Mutating an antibody Fv against the Drosophila La protein homolog

The target was the HTH La-type RNA-binding domain of the La protein homolog from Drosophila melanogaster.

Target sequence: AGGFTKQERAIIRQVEYYFGDANLNRDKFLREQIGKNEDGWVPLSVLVTFKRLASLSTDLSEIVAALNKSEEGLVEISEDKLSLRRHPERPIPE

Starting Fv, with its heavy chain (HC) and light chain (LC) each numbered sequentially: VH: QVQLVQSGAEVKKPGASVKVSCKGSGYNFKGYFLHWVRQAPGQRLEWIGEILPLVGFARYNQKFKGRVTLTVDISASTAYMELSSLRSEDTAVYYCARALRQLGAVEIWGQGTLVTVSS VL: DVVMTQSPLSLPVTPGEPASISCRSSQSLVDFFGNDFLNWYLQKPGQSPQLLIYGASDRASGVPDRFSGSGSGTDFTLKISRVEAEDVGVYYCMQNLDEQSTFGQGTKVEIK

This is the structural model for those sequences.
């Protein structure tokens, strides 16, 4: 079966919260990280320093595997699997 | 088996620095936050800070900011805590401890390192 | 900083009887997903601390089921259903929601 573990659901929810409209409207640090990259990519090495995500996982492959199971389509994984971004077709609210 | 083994006891004079080591084994050293906690005689546990070896990112208790530095040597699976400008009230047992993945709770503790600061 | 306050600070117990320790935080310890970042430790005489409970109510591996945690938000309780002689030591609550983790004062449990 292609079900989610409890751990995987938690990881997905946390990452999608970071890139969600509400958080991006008030998370200056994450907005700065998004702005440092031409295409809005944020390194997973930066994201795992966020205490809430780190309390769930610091294993980049685990985080990527969980996010690949998400059906929300909010967060895109880079080709090298080392960065995340909010999907370009889901623009950040102004 | 997961283990954290710390360096031996130290005796220091006020104004000196101390560097305590913590060697991890039996797990993926770089992937877990490693915490430092101290306990002065008869006192509560006091959190000093934490470091994620994978990226070298550290957080510190503000009480110690400016006097404590956390570092790692990933190739040796060893973390270090350096405390400078020592005072007599820094006399304590210093622990390193590894967090769980479950909500980041600290679970695996080193044996502790007694640091004594006296004239 | 998040202040953690334990009660009582000293708890003499009779083996076989229940014991209860309270912990209160100056701020809510629950995150937006409903997880409580409150942990309980036992430090037996001469030993390193050991984790008993994490997430307010989840027992750590190998911890006997006579230990249970409850509460949410700012008020938490550790209960020992039947105290054994090996349960003596100092019990600490600890929060790890804030960027700066903090411990309670400790509750010394001893056999009377």
């Amino acid at each position: 079966a292609g079900g989610f573990t409890k751990q995987e659901r938690a990881i997905i929810r946390q990452v999608e919260y970071y890139f969600g409209d509400a958080n991006l409207n008030r998370d200056k640090f994450l907005r700065e990280q998004i702005g440092k990259n031409e295409d809005g990519w944020v390194p997973l090495s930066v994201l795992v320093t966020f205490k809430r995500l780190a309390s769930l996982s610091t294993d980049l492959s685990e985080i990527v595997a969980a996010l690949n199971k998400s059906e929300e389509g909010l967060v895109e994984i880079s080709e090298d699997k080392l960065s995340l971004r909010r999907h370009p077709e889901r623009p950040i609210p102004e | 088996q997961v283990q954290l083994v710390q360096s031996g006891a130290e005796v220091k004079k006020p104004g000196a620095s101390v560097k305590v080591s913590c060697k991890g084994s039996g797990y993926n050293f770089k992937g877990y936050f490693l915490h430092w906690v101290r306990q002065a005689p008869g006192q509560r546990l006091e959190w000093i800070g934490e470091i994620l070896p994978l990226v070298g990112f550290a957080r510190y208790n503000q009480k110690f900011k400016g006097r404590v530095t956390l570092t790692v040597d990933i190739s040796a699976s060893t973390a270090y805590m350096e405390l400078s400008s020592l005072r007599s009230e820094d006399t304590a047992v210093y622990y390193c401890a590894r967090a769980l993945r479950q909500l980041g709770a600290v679970e695996i503790w080193g044996q502790g390192t007694l640091v004594t600061v006296s004239s | 900083d998040v202040v953690m306050t334990q009660s009582p600070l000293s708890l003499p117990v009779t083996p076989g009887e229940p014991a209860s320790i309270s912990c209160r935080s100056s701020q809510s310890l629950v995150d937006f997903f409903g997880n409580d970042f409150l942990n309980w430790y036992l430090q037996k005489p001469g030993q390193s601390p050991q984790l008993l409970i994490y997430g307010a109510s989840d027992r750590a591996s190998g911890v006997p089921d006579r230990f249970s945690g409850s509460g949410s938000g700012t008020d938490f309780t550790l209960k020992i259903s039947r105290v054994e002689a090996e349960d003596v030591g100092v019990y600490y609550c600890m929060q790890n929601l804030d960027e700066q983790s903090t411990f309670g004062q400790g509750t010394k449990v001893e056999i009377k």

All structures and binding effects described here were predicted by computation, and none was measured.

1. The first variant changed HC leucine 103 to glutamate in CDR-H3, and LC leucine 97 and aspartate 98 both to tryptophan in CDR-L3. It was predicted to bind worse than the starting design. Neither antibody could be placed reliably on the target, so contacts could not explain the difference. The starting design remained the parent, the best design so far and the basis for the next variant.

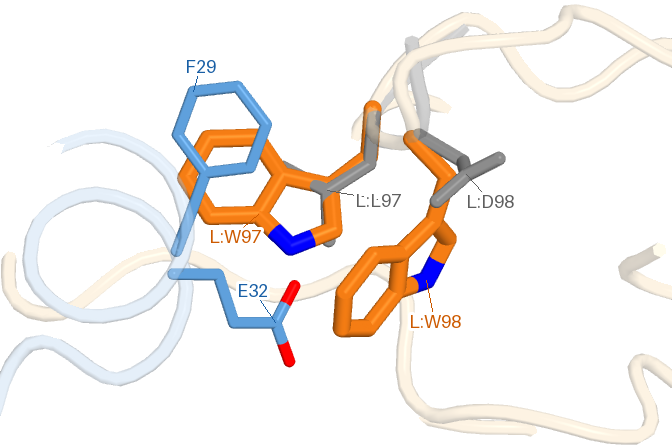
LC leucine 97 and aspartate 98 to tryptophan, with the parent overlaid on the new pose, old side chains in gray, new ones in orange, and target Phe29 and Glu32 in blue. These views use one predicted model apiece and draw its polar contacts as dashes; the text follows the consensus of the predictions, so the two can differ.

2. HC leucine 100 to glutamine and arginine 101 to lysine, in CDR-H3, were combined with LC leucine 97 to phenylalanine. The predicted effect was slightly positive, and this variant became the parent. A defined binding pose now appeared. HC Lys101 hydrogen-bonded to target Thr58, while LC Phe97 lay against target Arg52 and hydrogen-bonded to it through its own backbone. HC Gln100 made no lasting contact. An aromatic ring suits the flat guanidinium group of arginine and may have helped, although no mutation was tested alone.

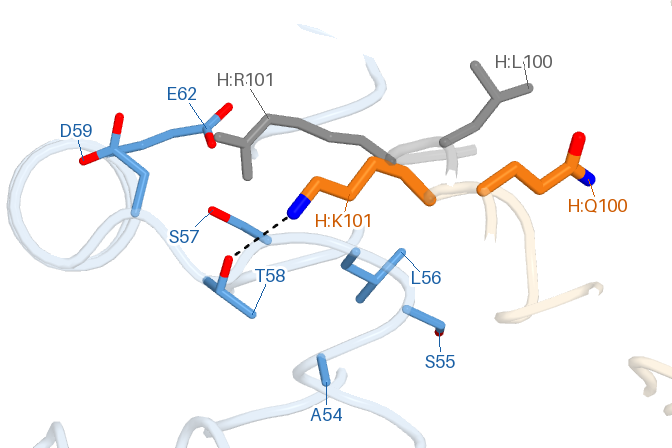
HC arginine 101 to lysine and leucine 100 to glutamine, with the target stretch from Ala54 to Asp59.

3. This variant carried HC phenylalanine 57 to leucine in CDR-H2, with LC aspartate 31 and phenylalanine 37 both changed to tyrosine in CDR-L1. The modelled interaction got weaker. In the parent, HC Phe57 rested on target Thr49, and LC Phe37 on target Arg52, which LC Asp31 also grazed. The variant had no dependable pose. Reduced packing at Thr49, or the loss of a negative charge near Arg52, could have contributed.

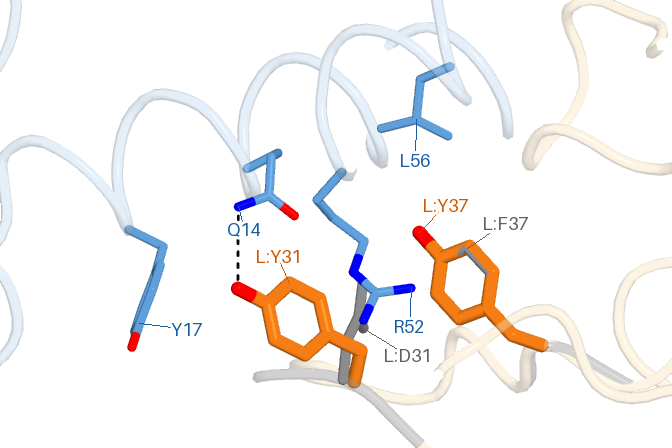
LC aspartate 31 and phenylalanine 37 to tyrosine, parent overlaid on the new pose, with target Gln14, Tyr17, Arg52 and Leu56.

4. HC leucine 103 to serine was paired with LC phenylalanine 37 to tyrosine. The pair was inferior by the score. Serine removed most of a hydrophobic side chain that had only brushed target Ser55, and tyrosine added a hydroxyl to the ring against target Arg52. The pose became uncertain, and the old contacts did not show why.

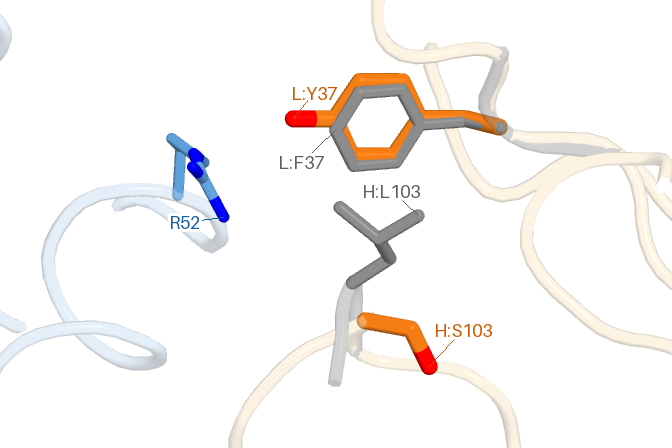
LC phenylalanine 37 to tyrosine and HC leucine 103 to serine, parent overlaid on the new pose, with target Arg52.

5. The mutations were HC valine 55 to arginine in CDR-H2, HC leucine 103 to asparagine and LC aspartate 31 to tyrosine. By the model, this variant was less likely to bind. HC Val55 had sat against target Ser45, whereas the other two residues made only glancing contacts. A long, charged arginine may have fitted poorly in place of a compact valine, but there was no reliable pose to check.

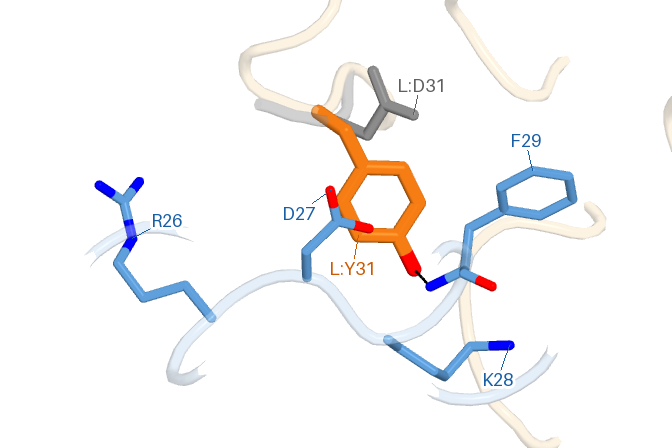
LC aspartate 31 to tyrosine, parent overlaid on the new pose, with target Arg26, Asp27, Lys28 and Phe29.

6. HC leucine 54 to arginine and phenylalanine 57 to tyrosine, in CDR-H2, accompanied HC lysine 101 to methionine. The predicted effect was negative. HC Leu54 had lightly touched target Thr58, HC Phe57 had covered target Thr49, and HC Lys101 had hydrogen-bonded to Thr58. Methionine has much of lysine's reach but lacks its donor group, one possible reason that the binding mode became unclear.

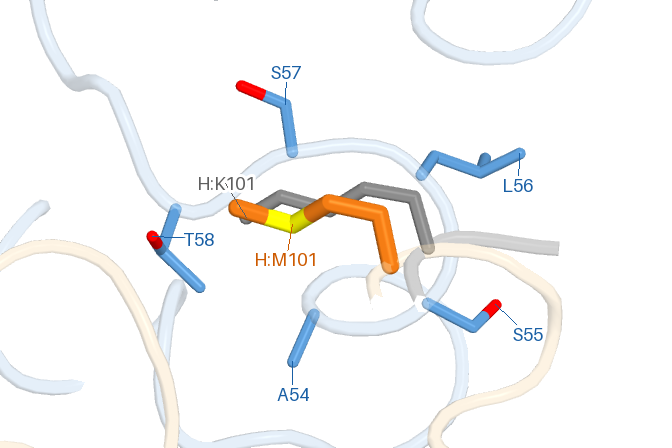
HC lysine 101 to methionine, with target residues Ala54 to Thr58.

7. In CDR-H2, HC leucine 52 went to methionine and valine 55 to tyrosine, while LC phenylalanine 97 went to glutamine. Binding was predicted to be worse. HC Leu52 had skimmed target Val48 and Thr58, HC Val55 had met target Ser45, and LC Phe97 had lain against target Arg52. No convincing pose remained, perhaps because of the added bulk near Ser45 or the missing ring at Arg52.

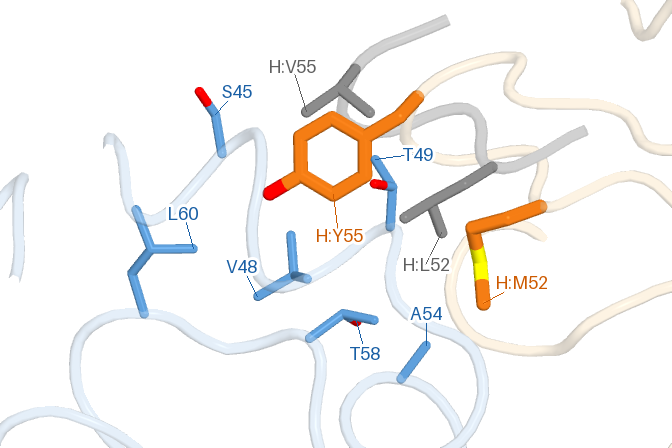
HC valine 55 to tyrosine and leucine 52 to methionine, with target Ser45, Val48, Thr49, Ala54 and Thr58.

8. CDR-L3 received LC aspartate 98 to threonine, glutamate 99 to aspartate and serine 101 to aspartate. The modelled interaction weakened. All three positions had faced target Lys51, LC Asp98 through a backbone hydrogen bond and the others only marginally. The mutations moved negative charge around that lysine without changing the loop's net charge. With the pose unresolved, the loss could not be assigned to any one of them.

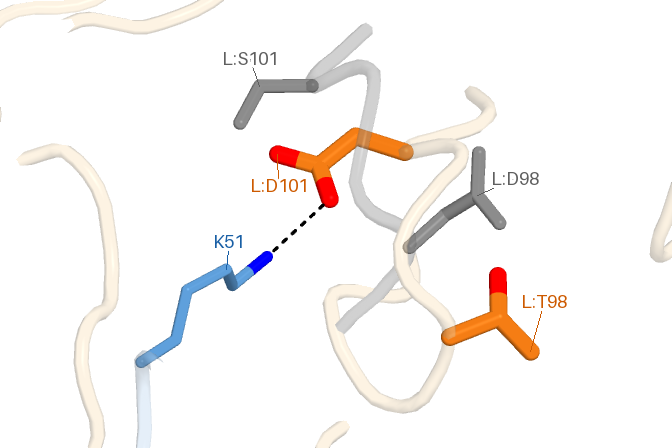
LC serine 101 to aspartate and aspartate 98 to threonine, with target Lys51.

9. HC glycine 31 to leucine and phenylalanine 33 to tyrosine, in CDR-H1, were made with HC leucine 103 to serine. By the score, the result was inferior to the parent. The backbone of HC Gly31 had hydrogen-bonded to target Thr58, and HC Phe33 had packed against target Ala54. Alanine offers a small nonpolar surface that may not suit a larger, more polar ring, though the variant could not be placed well enough to tell.

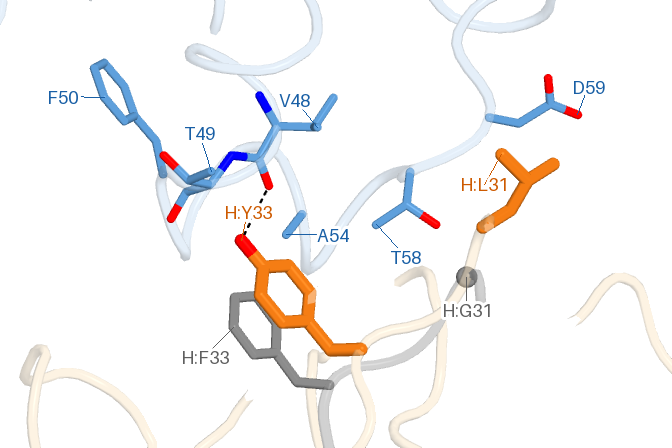
HC phenylalanine 33 to tyrosine and glycine 31 to leucine, with target Val48, Thr49, Ala54 and Thr58.

10. This variant combined HC glycine 31 to arginine, HC arginine 59 to isoleucine in CDR-H2, and LC phenylalanine 33 to glutamine in CDR-L1. The model rated it less likely to bind. Besides the bond from HC Gly31 to target Thr58, the parent had HC Arg59 hydrogen-bonded to the backbone of target Thr49, and LC Phe33 against target Arg13 and Gln14. An isoleucine side chain cannot hydrogen-bond, and glutamine lacks a broad ring face. Either loss might explain why no clear pose emerged.

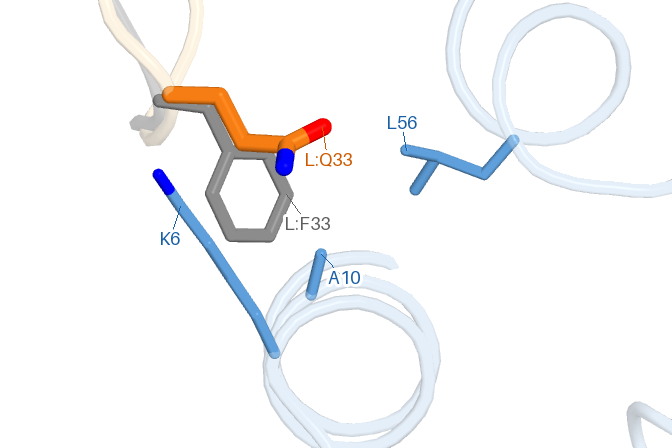
LC phenylalanine 33 to glutamine, parent overlaid on the new pose, with target Lys6, Ala10 and Leu56.

11. HC glutamate 50 and phenylalanine 57, in CDR-H2, were both mutated to glutamine, and LC glutamate 99 to serine. Their predicted effect was negative. HC Glu50 had formed a salt bridge with target Lys51, and LC Glu99 had lain at the edge of the same lysine. Removing both charges, along with the ring on target Thr49, plausibly accounted for the poorly defined complex.

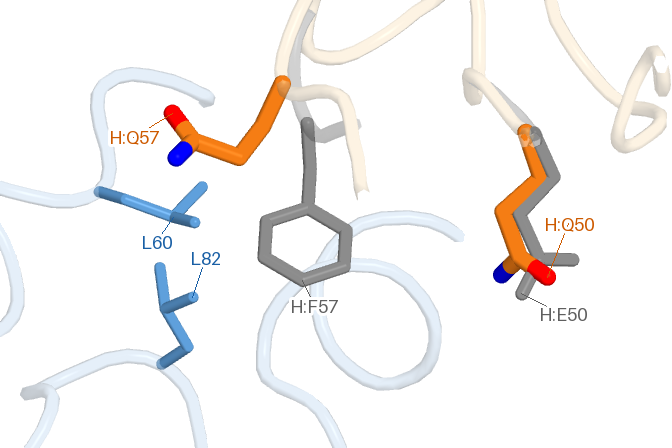
HC phenylalanine 57 and glutamate 50 to glutamine, parent overlaid on the new pose, with target Leu60 and Leu82.

12. HC glutamine 102 to glycine in CDR-H3 was paired with LC phenylalanine 37 to tyrosine. The variant was predicted to bind better and became the parent. Where HC Gln102 had only grazed target Ser55, Gly102 made a backbone-to-backbone hydrogen bond with it, perhaps because glycine let the loop approach more closely. LC Tyr37 kept the packing against target Arg52 and added a hydrogen bond. HC Lys101 traded its bond to target Thr58 for one to the backbone of Ala54 and packing on Ser55, and the backbone of LC Asn96 bonded to target Lys51. The HC Glu50 salt bridge and the LC Phe97 packing were lost. Since the same tyrosine had appeared in variants 3 and 4, any benefit from it seemed to depend on the accompanying mutations.

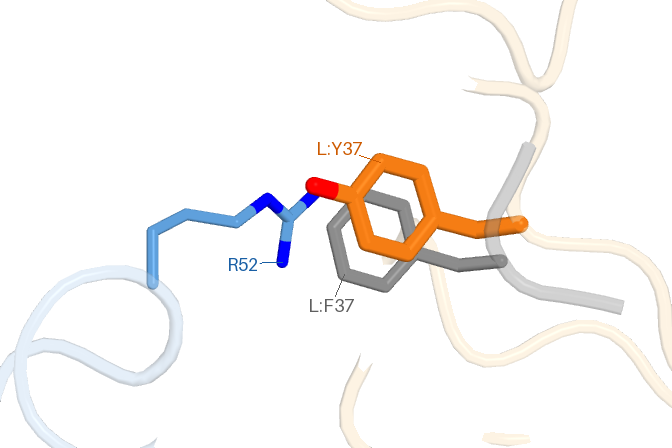
LC phenylalanine 37 to tyrosine, with target Arg52.

13. The mutations were HC glycine 31 to asparagine, HC phenylalanine 57 to glutamine and LC tyrosine 37 to tryptophan. The modelled interaction got far weaker. The replaced residues had contacted target Thr58, Thr49 and Arg52, respectively, and the variant had no trustworthy pose. Glutamine gave up the aromatic surface at Thr49, while tryptophan brought a bulkier ring without tyrosine's hydroxyl. Both were plausible causes.

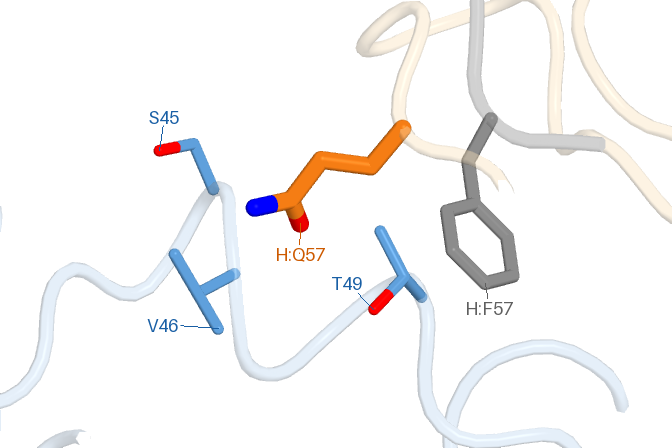
HC phenylalanine 57 to glutamine, with target Ser45, Val46 and Thr49.

14. LC tyrosine 37 to tryptophan was combined with LC asparagine 96 to glutamine and glutamine 100 to leucine in CDR-L3. This variant was far inferior by the score. LC Gln100 had made no persistent contact, but LC Tyr37 and Asn96 had held the neighboring target residues Arg52 and Lys51. Enlarging both side chains may have crowded this spot, although the new pose was too uncertain to show it.

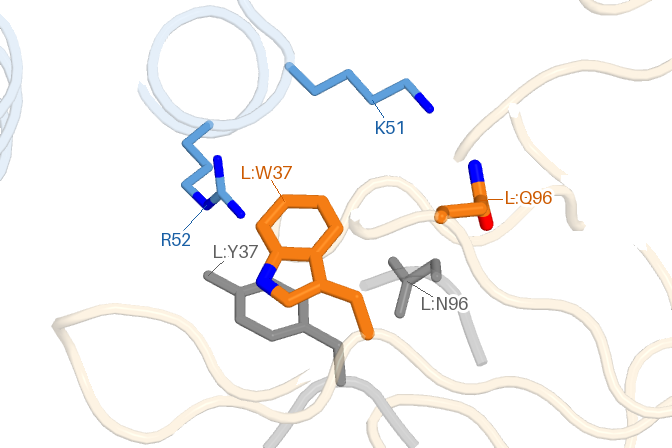
LC tyrosine 37 to tryptophan and asparagine 96 to glutamine, with target Lys51 and Arg52.

15. LC asparagine 96 to arginine was paired with LC aspartate 98 to threonine. The predicted effect was strongly negative. Both parent residues had hydrogen-bonded to target Lys51 through their backbones. Such bonds can survive a substitution if the loop keeps its shape, but here no firm pose was found. Adding a positive charge and removing a negative one probably suited the target's basic Lys51 and Arg52 poorly.

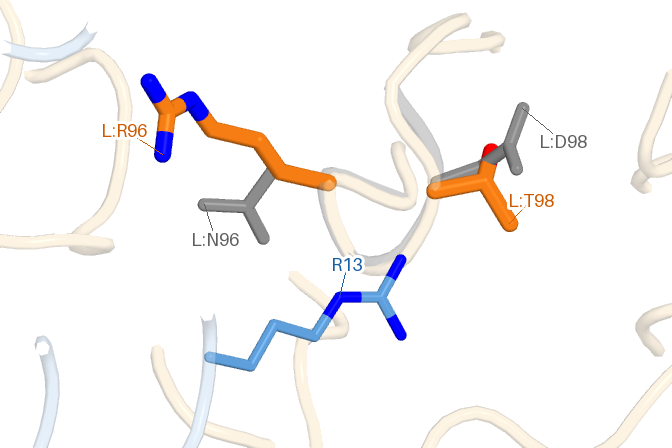
LC asparagine 96 to arginine and aspartate 98 to threonine, parent overlaid on the new pose, with target Arg13.

16. HC glycine 31 to asparagine and phenylalanine 33 to isoleucine were made with LC serine 101 to aspartate. By the model, this variant was far more likely to bind, and it became the parent. LC Ser101 had scarcely reached target Lys51, whereas Asp101 formed a salt bridge with it. HC Ile33 kept the contact with target Ala54, and HC Leu52 now packed there too. HC Asn31 lost the backbone bond to target Thr58, HC Lys101 lost its contacts with target Ala54 and Ser55, and LC Tyr37 lost its hydrogen bond. The charge pair and the aliphatic packing may have outweighed these losses, but neither was isolated, and the same aspartate had not been enough in variant 8.

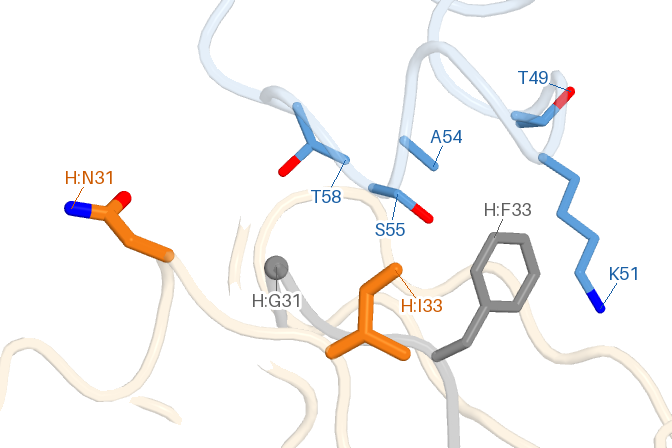
HC phenylalanine 33 to isoleucine and glycine 31 to asparagine, with target Thr49, Lys51, Ala54, Ser55 and Thr58.

17. This variant carried HC isoleucine 33 to methionine, LC tyrosine 37 to threonine and LC aspartate 98 to glutamate. It was predicted to bind far worse. The parent residues had engaged target Ala54, Arg52 and Lys51, respectively, and the new complex could not be modelled with confidence. Threonine was probably too short to replace the ring against Arg52, though the two more conservative mutations also altered shape and could have contributed.

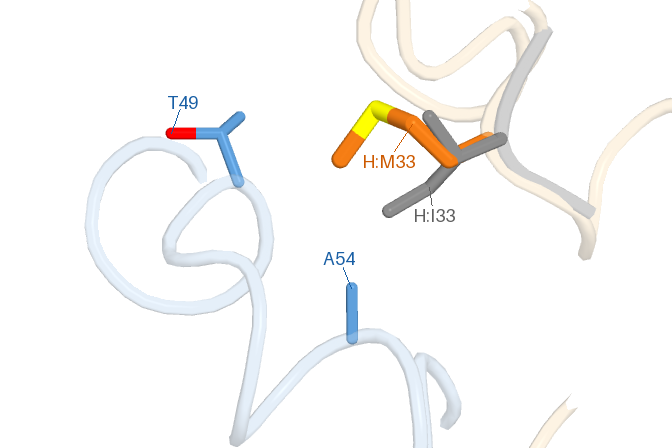
HC isoleucine 33 to methionine, parent overlaid on the new pose, with target Thr49 and Ala54.

18. HC leucine 103 to serine was paired with LC glutamate 99 to aspartate. The modelled interaction became weaker. HC Ser103 brushed target Ser55, where leucine had made no stable contact, and LC Asp99 touched target Lys51 as lightly as glutamate had. HC Asn31 gained hydrogen bonds to target Thr58 and Asp59 and packed against the latter, while HC Leu52 left target Ala54. The lost nonpolar packing may have mattered more than the added polar bonds, but the contacts gave no clear explanation.

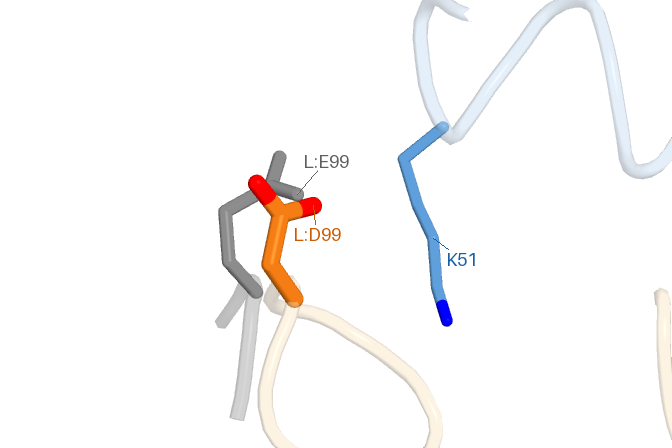
LC glutamate 99 to aspartate, with target Lys51.

19. HC alanine 58 to threonine in CDR-H2 accompanied LC phenylalanine 32 to valine in CDR-L1 and LC glutamate 99 to aspartate. Predicted binding was essentially unchanged, and the parent was kept. HC position 58 still made no lasting contact, LC Val32 rested on target Tyr17 as phenylalanine had, and LC Asp99 stayed marginal. HC Glu50 regained its salt bridge with target Lys51, and HC Val55 met target Val48. These gains may have been offset by the positive HC Arg59 lying close to Lys51 and by HC Leu52 leaving target Ala54.

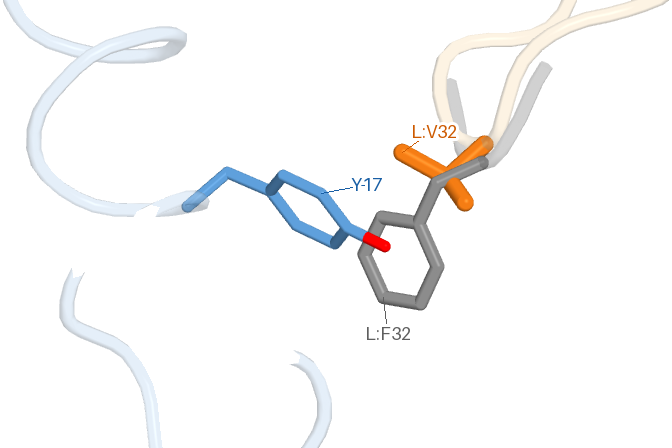
LC phenylalanine 32 to valine, with target Tyr17.

Variant 16 was the best design overall, far superior to the start by the score, with an interface predicted at moderate confidence. It carried the mutations of variants 2, 12 and 16, which gave HC Asn31, Ile33, Gln100, Lys101 and Gly102, and LC Tyr37, Phe97 and Asp101.

Final sequence: VH: QVQLVQSGAEVKKPGASVKVSCKGSGYNFKNYILHWVRQAPGQRLEWIGEILPLVGFARYNQKFKGRVTLTVDISASTAYMELSSLRSEDTAVYYCARAQKGLGAVEIWGQGTLVTVSS VL: DVVMTQSPLSLPVTPGEPASISCRSSQSLVDFFGNDYLNWYLQKPGQSPQLLIYGASDRASGVPDRFSGSGSGTDFTLKISRVEAEDVGVYYCMQNFDEQDTFGQGTKVEIK

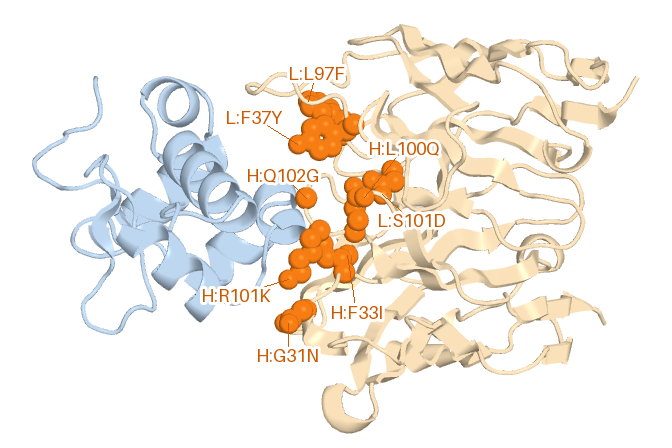
The whole final complex, with the target in pale blue, the binder in pale orange, and side chains that differ from the start as orange spheres.

The predictions favored a binder centered on the target's helical residues from Thr49 to Ser55. Target Lys51 was best served by an acidic partner, LC Asp101, and a backbone hydrogen bond from LC Asp98. Target Arg52 took an aromatic ring, LC Tyr37, and in the final model a backbone bond from LC Asn96. Target Ala54 suited the aliphatic HC Ile33 and Leu52, and target Ser55 paired with the backbone of the small HC Gly102. At target Thr49, HC Phe57 supplied a ring and HC Arg59 a hydrogen-bond donor. LC Phe32 and Phe33 added hydrophobic cover around target Arg13 and Tyr17, with valine apparently tolerated at LC 32.

Because mutations always came in groups, the features to avoid were less certain. The predictions disfavored variants that made CDR-L3 more positive, replaced LC Asp98 or HC Phe57, or put tryptophan or threonine at LC 37. They also disfavored every variant with a polar residue in place of HC Leu103, although it hardly contacted the target. Overall, they favored negative charge at target Lys51, a single aromatic ring from LC 37 at Arg52, and compact nonpolar packing around Ala54.